# Side-chain replacements in a minibinder for a molybdopterin synthase sulfur carrier

The starting design was a 71-residue helical minibinder, set against the molybdopterin synthase sulfur carrier subunit from Cyanobacteriota.

Target: MQQSSGSITVRLFAALREQAGWDQRSWPLTSGANALSVWQALGFGDAIPDGTRVAINQEFESPRQQLQQGDELAFLPPISGG

Starting binder: MPRRRYSPEEEVSRAVYRALLIIDEILSRIAERMGGESRAGRRFYVRVRELAIEIGSRILDEALRYLRRLQ

Modelled complex:
């Protein structure tokens, strides 16, 4: 599926902002997107690590919840292992 | 339309999220400033930032657990 139906805001906390080089940006919303698919598209890996929290519109939510146009999606990683 | 009213769970979650956002932004800025002058200083603020987010997340979990017990 190639359709983009809008955009979301992605916000990165802690080491994720340093890894990506930005703290917040607009991101294209693809059909059926959820936090997991966005995580993968951002290049952070195939799975969201245990301990990383997802927030949608300032509320902590399941990574499997579908995103809608205008949502703010945030990733809050745990303490790094080392 | 009037603004949406939030449940106690939503209010607590939003409060913790906003606090963490502020802490993350401030400590990240300080760490970036230290990076050009002190590697140890940068690591310190990066570590405190990580710790604050972890503790804030645990505070949220406990607060929501407590709230559910009141209801």
């Amino acid at each position: 599926m190639q359709q983009s139906s809008g955009s979301i805001t992605v916000r990165l906390f802690a080491a994720l902002r340093e890894q990506a080089g930005w703290d917040q940006r607009s991101w294209p919303l693809t059909s059926g997107a959820n936090a997991l698919s966005v995580w993968q598209a951002l290049g952070f890996g195939d799975a969201i690590p245990d301990g990383t929290r997802v927030a949608i519109n300032q509320e902590f939510e399941s990574p499997r919840q579908q995103l809608q146009q205008g949502d703010e999606l945030a990733f809050l990683p745990p303490i790094s292992g080392g | 339309m009037p603004r949406r009213r939030y449940s106690p769970e939503e209010e607590v979650s939003r409060a913790v999220y906003r606090a963490l956002l502020i802490i993350d932004e401030i400590l990240s800025r300080i760490a970036e400033r230290m990076g050009g002058e002190s590697r140890a200083g940068r690591r310190f603020y990066v570590r405190v930032r990580e710790l604050a987010i972890e503790i804030g997340s645990r505070i949220l979990d406990e607060a929501l657990r407590y709230l559910r017990r009141l209801q």

The binder's first helix lay across the target's strands, with Y17 among target F13, A55, F60 and A74, and polar side chains reaching target N57, Q58 and E59. Its second helix ran past target A14, E18, I79 and R53. Every structure and outcome here comes from computation, with no affinity measured. Each trial was compared with the incumbent, the best design up to that point.

## 1. Y17F

Binder Y17 packed against target F13, A55, Q58, F60 and A74 and hydrogen-bonded to target E72. With Y17F, the binder was predicted to hold the target more loosely. No reliable pose emerged. Phenylalanine lacks the hydroxyl that reached target E72, which may have mattered in this starting background.

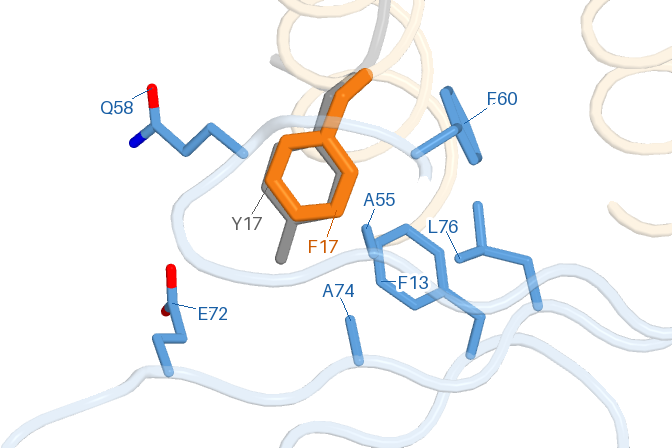
Y17F near target F13, F60 and E72, with the old side chain gray, the new one orange and the target's residues blue. Each close-up shows one of several predicted models, with close polar atoms joined by dashes; only those that persist from model to model count as bonds in the text.

## 2. E25D

Binder E25 formed a salt bridge with target R11. With E25D in place, predicted binding stayed level. The shorter acid paired with target R17 instead, close to the like charge of target D23, so the bridge to target R11 seemed dispensable. The incumbent stayed.

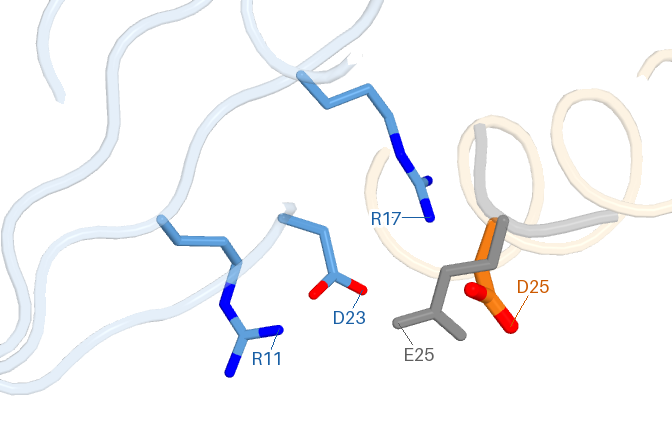
E25D with target R11, R17 and D23.

## 3. L20V+E25S

Binder L20 only grazed target F13 and L76, while E25 paired with target R11. When the binder carried L20V+E25S, its computed affinity fell sharply and its placement became uncertain. Valine and serine both favor helices less than the residues they replaced, a possible cause, but their effects could not be separated.

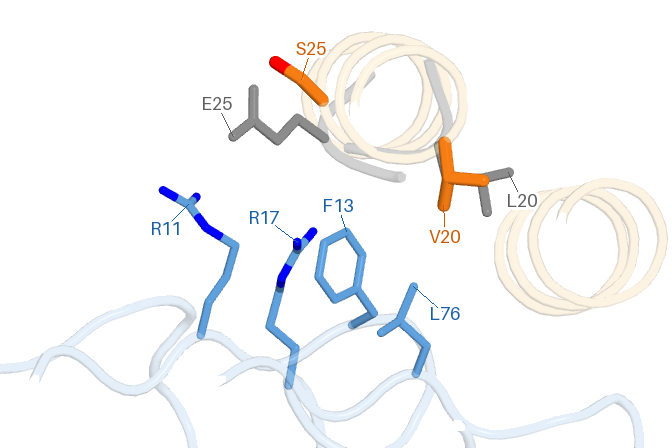
L20V+E25S with target R11, F13, R17 and L76.

## 4. R14Y

Binder R14 hydrogen-bonded to the backbone of target N57 and lay against target E59. The R14Y binder was predicted to bind far more loosely, with no convincing pose. A rigid, neutral ring was probably a poor substitute for a flexible cation beside this acidic loop.

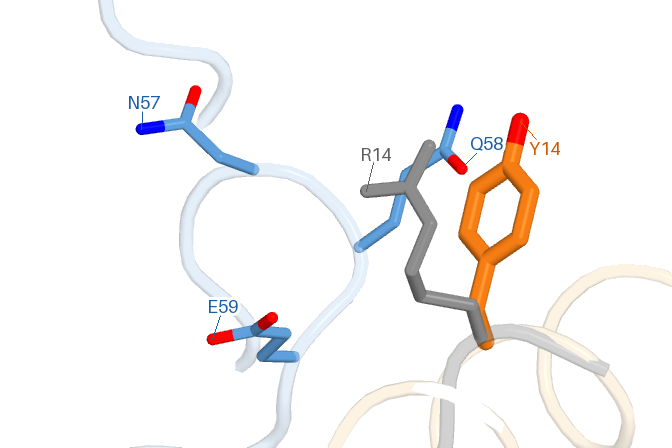
R14Y laid onto the earlier pose, beside target N57, Q58 and E59.

## 5. L21Q

Binder L21 rested on target R11 and F13. With L21Q in place, modelled binding was about the same. Glutamine kept the contact with target F13 but not R11, suggesting that a polar chain could cover the ring adequately. Leucine was retained.

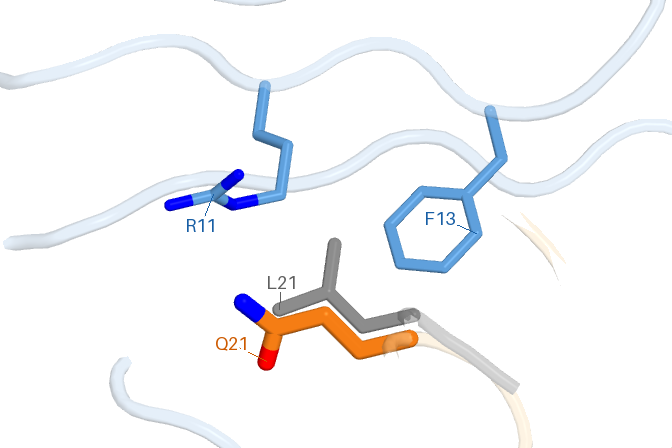
L21Q with target R11 and F13.

## 6. R14M+E54F

Binder R14 met target N57 and E59, and E54 packed against target I79. Given R14M+E54F, the expected affinity dropped steeply, and the binder found no dependable position. Methionine has neither arginine's charge nor its hydrogen-bond donors, which fits the tyrosine result, though E54F may also have contributed.

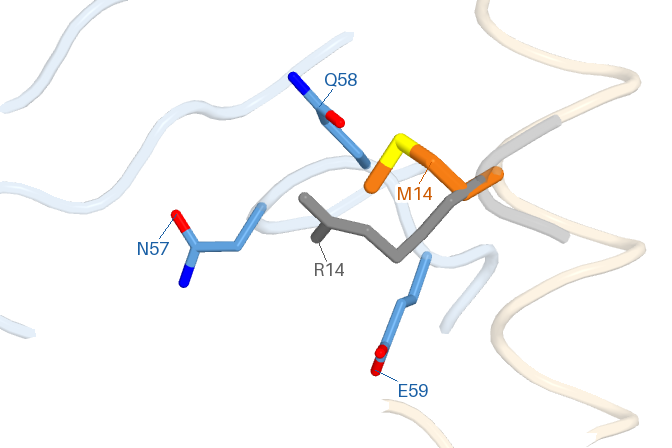
R14M laid onto the earlier pose, beside target N57, Q58 and E59.

## 7. R14I+L21I

Binder R14 lay along the target's N57–E59 loop, and L21 covered target R11 and F13. For R14I+L21I, the prediction was looser binding. The pose was again unresolved. Losing arginine was a plausible cause, although the branched isoleucine at 21 was never tested alone.

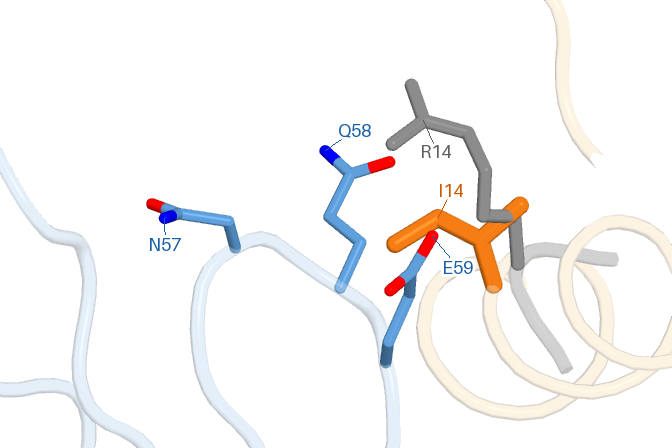
R14I laid onto the earlier pose, beside target N57, Q58 and E59.

## 8. E10Q

Binder E10 pressed against target E59, putting acid next to acid. With E10Q in place, predicted binding rose. Glutamine kept the packing and hydrogen-bonded to target E59, presumably relieving the repulsion with little change in shape. This variant became the incumbent.

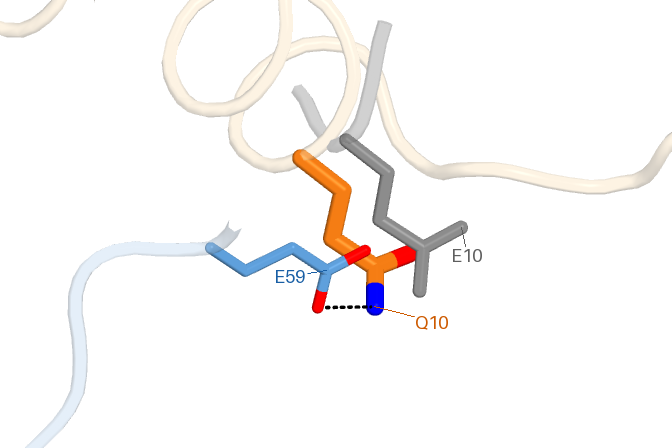
E10Q beside target E59.

## 9. D24T

In the incumbent, binder D24 packed on target F13 and hydrogen-bonded to the backbone of target A14. Once the binder carried D24T, its computed affinity fell heavily. No trustworthy pose remained. Threonine's branching may have fitted poorly against target F13, or the missing charge may have mattered.

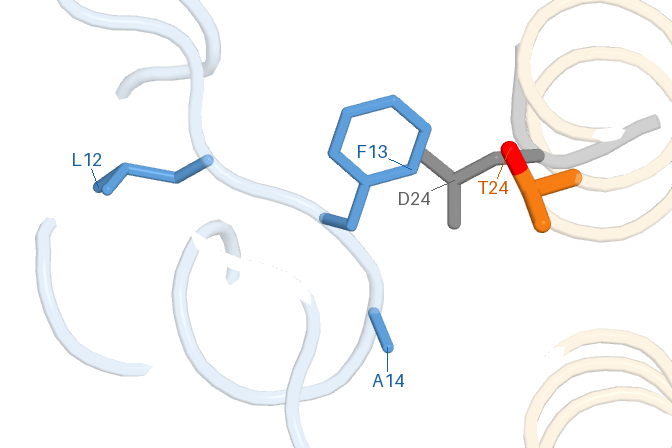
D24T with target L12, F13 and A14.

## 10. R49F+E54V

Binder R49 touched target A14 and formed a salt bridge with target E18, but sat near the positive target R17; E54 lay on target I79. The R49F+E54V binder was predicted to bind more tightly, and both replacements were carried forward.

F49 packed on target F13, and V54 on target I79. Binder R42 now paired with target E18, and Y45 gained packing and a hydrogen bond at target A14. Meanwhile the binder lost its Y17 contact with target F13, its D24 hydrogen bond and its E25 salt bridge. Removing a cation near target R17 may have helped the second helix settle.

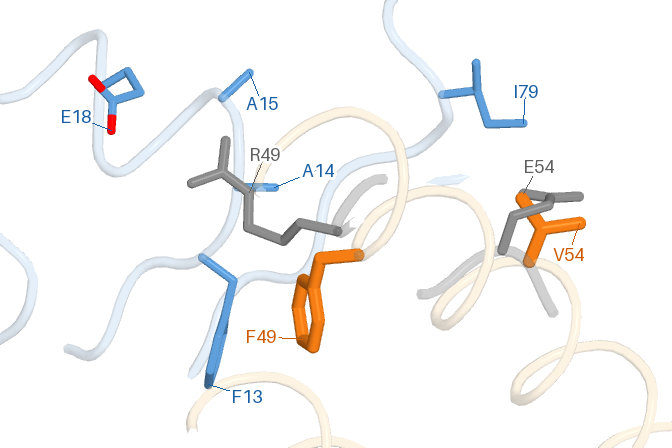
R49F+E54V with target F13, A14, E18 and I79.

## 11. V16Y+D61Q

Binder V16 packed on target F60, and D61 formed a salt bridge with target R53. With V16Y+D61Q in place, modelled binding fell a long way. Y16 still touched target F60, but Q61 had no stable partner, and the hydrogen bonds from binder S13 and E50 to the target backbone disappeared. Crowding, the lost bridge or both could have been responsible.

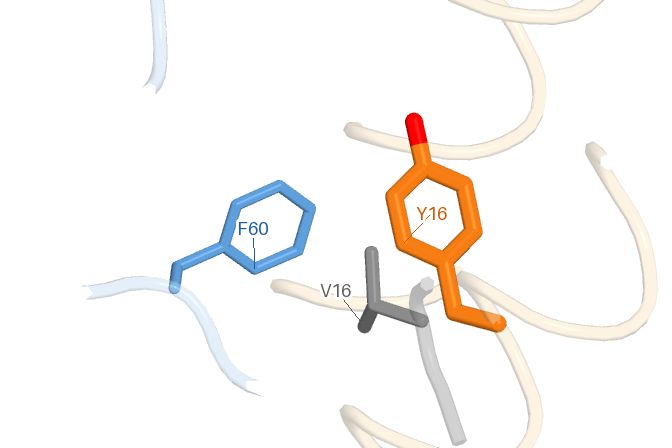
V16Y beside target F60.

## 12. V54E

Binder V54 rested against target I79. When the binder carried V54E, its predicted affinity rose, making this the incumbent. The restored glutamate also packed on target I79, so the contacts did not explain the gain, though glutamate suits a helix better. The reversion pointed to R49F as the useful part of trial 10.

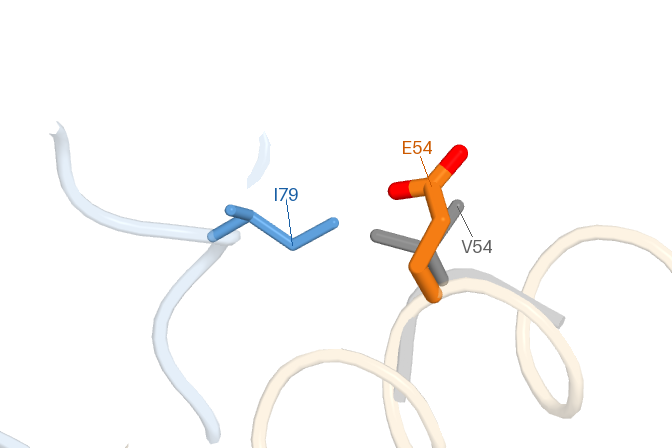
V54E beside target I79.

## 13. G41A+F49S

Binder G41 had no lasting target contact, and F49 packed on target F13. As for G41A+F49S, the binder was predicted to grip more tightly, and both replacements were kept.

A41 also stayed clear of the target, while S49 lay against target A14. Binder I53 gained packing on target F13 and S28 a hydrogen bond to target R17, though V46 left target A14. Alanine may have steadied the helix and serine made room, but neither was isolated. Like phenylalanine, serine avoided a positive charge at 49.

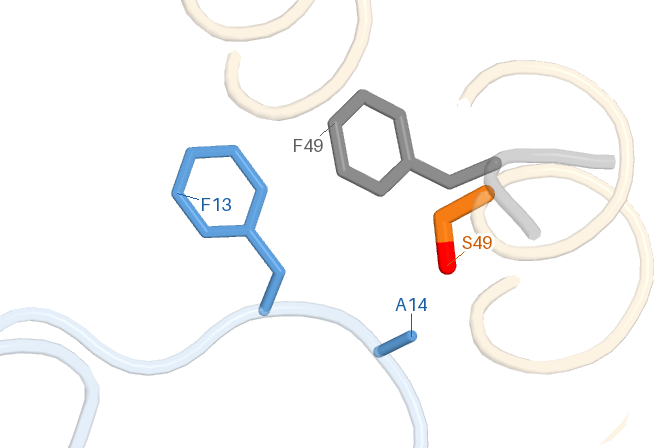
F49S with target F13 and A14.

## 14. R14A+E50K

Binder R14 now formed a salt bridge with target E59, while E50 packed on target A14, P78 and I79 and hydrogen-bonded to the backbone of target S80. With R14A+E50K in place, computed binding dropped sharply. The alanine hardly reached target Q58 and E59, and the lysine kept only target I79. Each helix had lost a polar anchor, and either loss could have been costly.

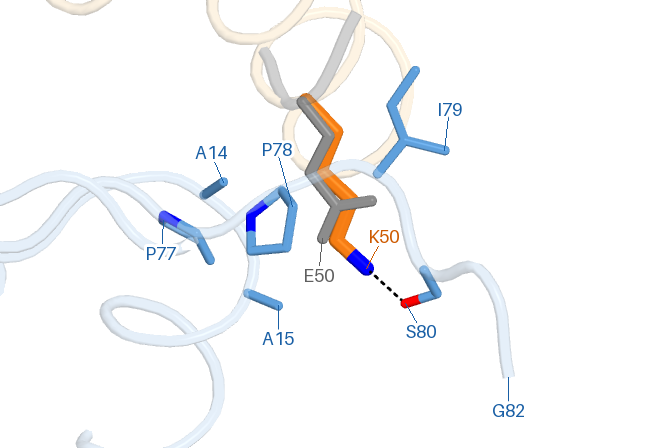
E50K with target A14, P78, I79 and S80.

## 15. L60I

Binder L60 packed against target F60. With the binder carrying L60I, its expected affinity fell. Isoleucine still met the ring, and binder S57 gained a hydrogen bond to target R53, but binder V16 lost touch with target F60. The altered branching probably disturbed their shared packing.

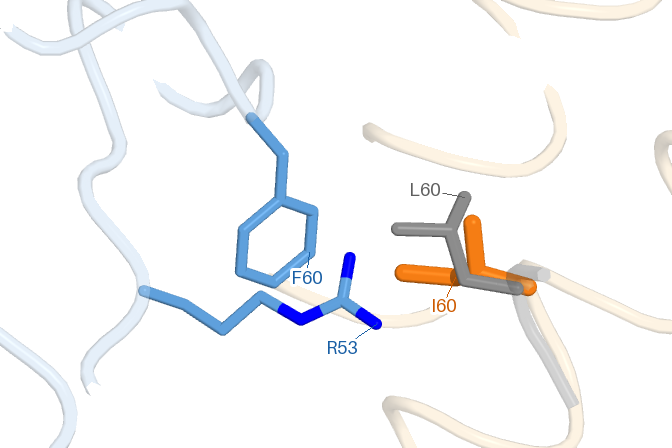
L60I with target R53 and F60.

## 16. S7T+Y17F

Binder S7 sat in a loop without a steady target partner, while Y17 filled its largely hydrophobic site and bonded to target E72. The S7T+Y17F binder was predicted to bind much like the incumbent, which stayed.

T7 made no lasting contact, and F17 kept all the packing, although the hydrogen bonds to target E72 and from binder Q10 to target E59 were gone. In contrast to trial 1, the ring sufficed, perhaps because the interface was now better supported; a contribution from S7T could not be excluded.

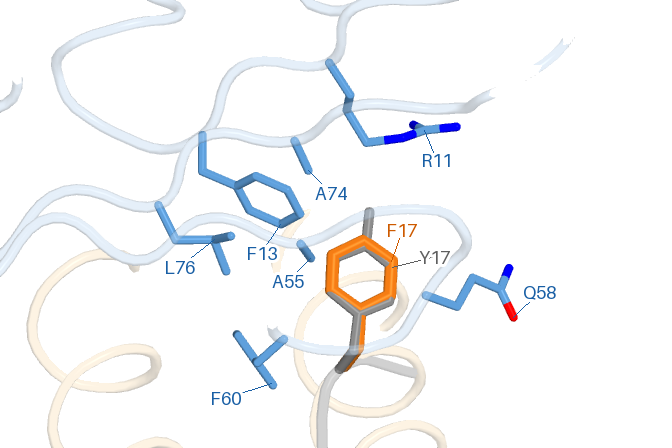
Y17F among target F13, A55, Q58, F60 and A74.

## 17. Y6K

Binder Y6, in the same loop, just brushed target E59. With Y6K in place, predicted binding held level, and the replacement was not kept. Lysine was equally peripheral. Binder Q10 again lost its hydrogen bond without evident cost, suggesting that E10Q had helped mainly by removing a charge.

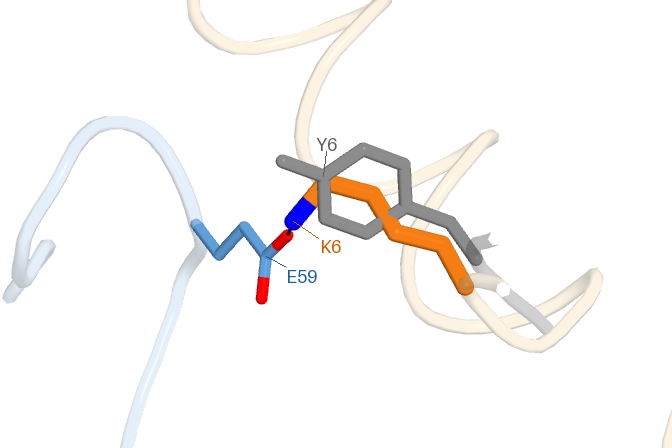
Y6K near target E59.

## 18. S13W

Binder S13 hydrogen-bonded to the backbone of target F60. When the binder carried S13W, its modelled affinity fell steeply. Tryptophan spread over target R53, E59 and F60 but gave up that bond, and binder E50 slipped off target A14. The added surface apparently could not replace a small, well-placed hydroxyl.

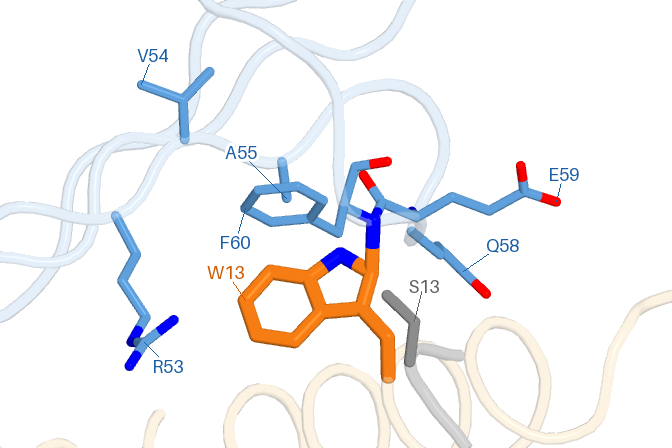
S13W with target R53, E59 and F60.

## 19. S13V+E54R

Binder S13 held the backbone of target F60, and E54 lay against target I79. For S13V+E54R, the prediction was much looser binding. V13 packed on target F60 without the hydrogen bond, and R54 still touched target I79. Binder V16 and Y17 both lost target F60, and Q10 lost its bond to target E59. This fitted a need for serine at 13, although the charge reversal at 54 may have added to the loss.

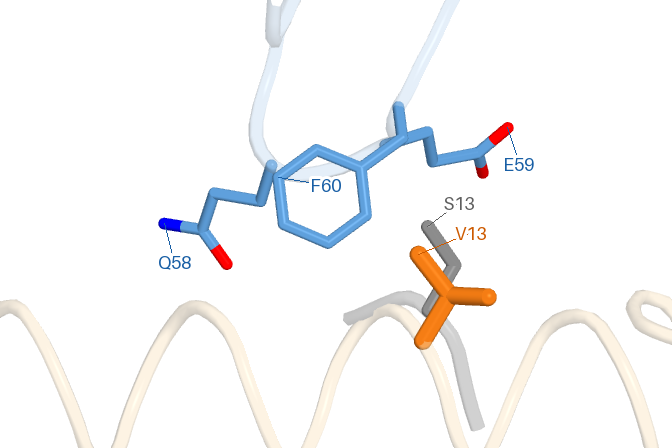
S13V with target Q58, E59 and F60.

## What the target favors

The best design came from trial 13 and differed from the start by E10Q+G41A+R49S. It was predicted to bind far better than the starting design, with a confidently modelled interface.

Final binder: MPRRRYSPEQEVSRAVYRALLIIDEILSRIAERMGGESRAARRFYVRVSELAIEIGSRILDEALRYLRRLQ

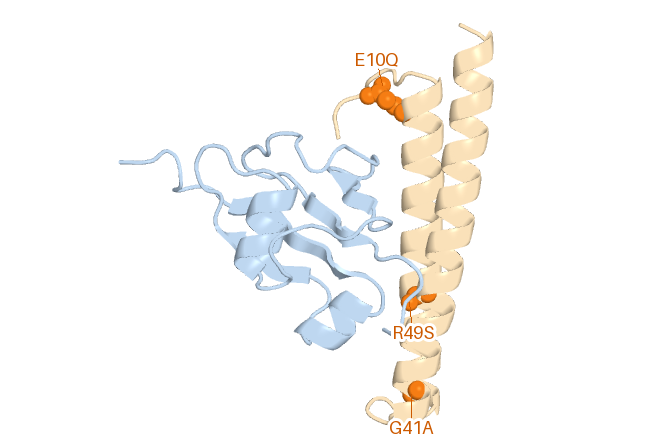
The final complex, with the target pale blue, the binder pale orange and the side chains that differ from the start as orange spheres.

The predictions favored a hydrophobic center over target F13 and F60, built from an aromatic ring at binder 17, preferably tyrosine, with V16, L21, I53 and L60 around it. Binder 21 accepted glutamine, whereas 60 preferred leucine to isoleucine.

Along the target's N57–F60 loop, they favored a neutral amide at binder 10, serine at 13 and arginine at 14. Near target A14 and R17, they favored aspartate over threonine at binder 24 and an uncharged residue at 49, with alanine at 41 accompanying the best result. Glutamate did better than valine at binder 54. Binder E50 and D61 anchored target S80 and R53, though each was only replaced alongside another change.

The predictions argued against putting like charges next to target E59 or R17, and against trading the polar contacts of binder S13 and R14 for hydrophobic surface.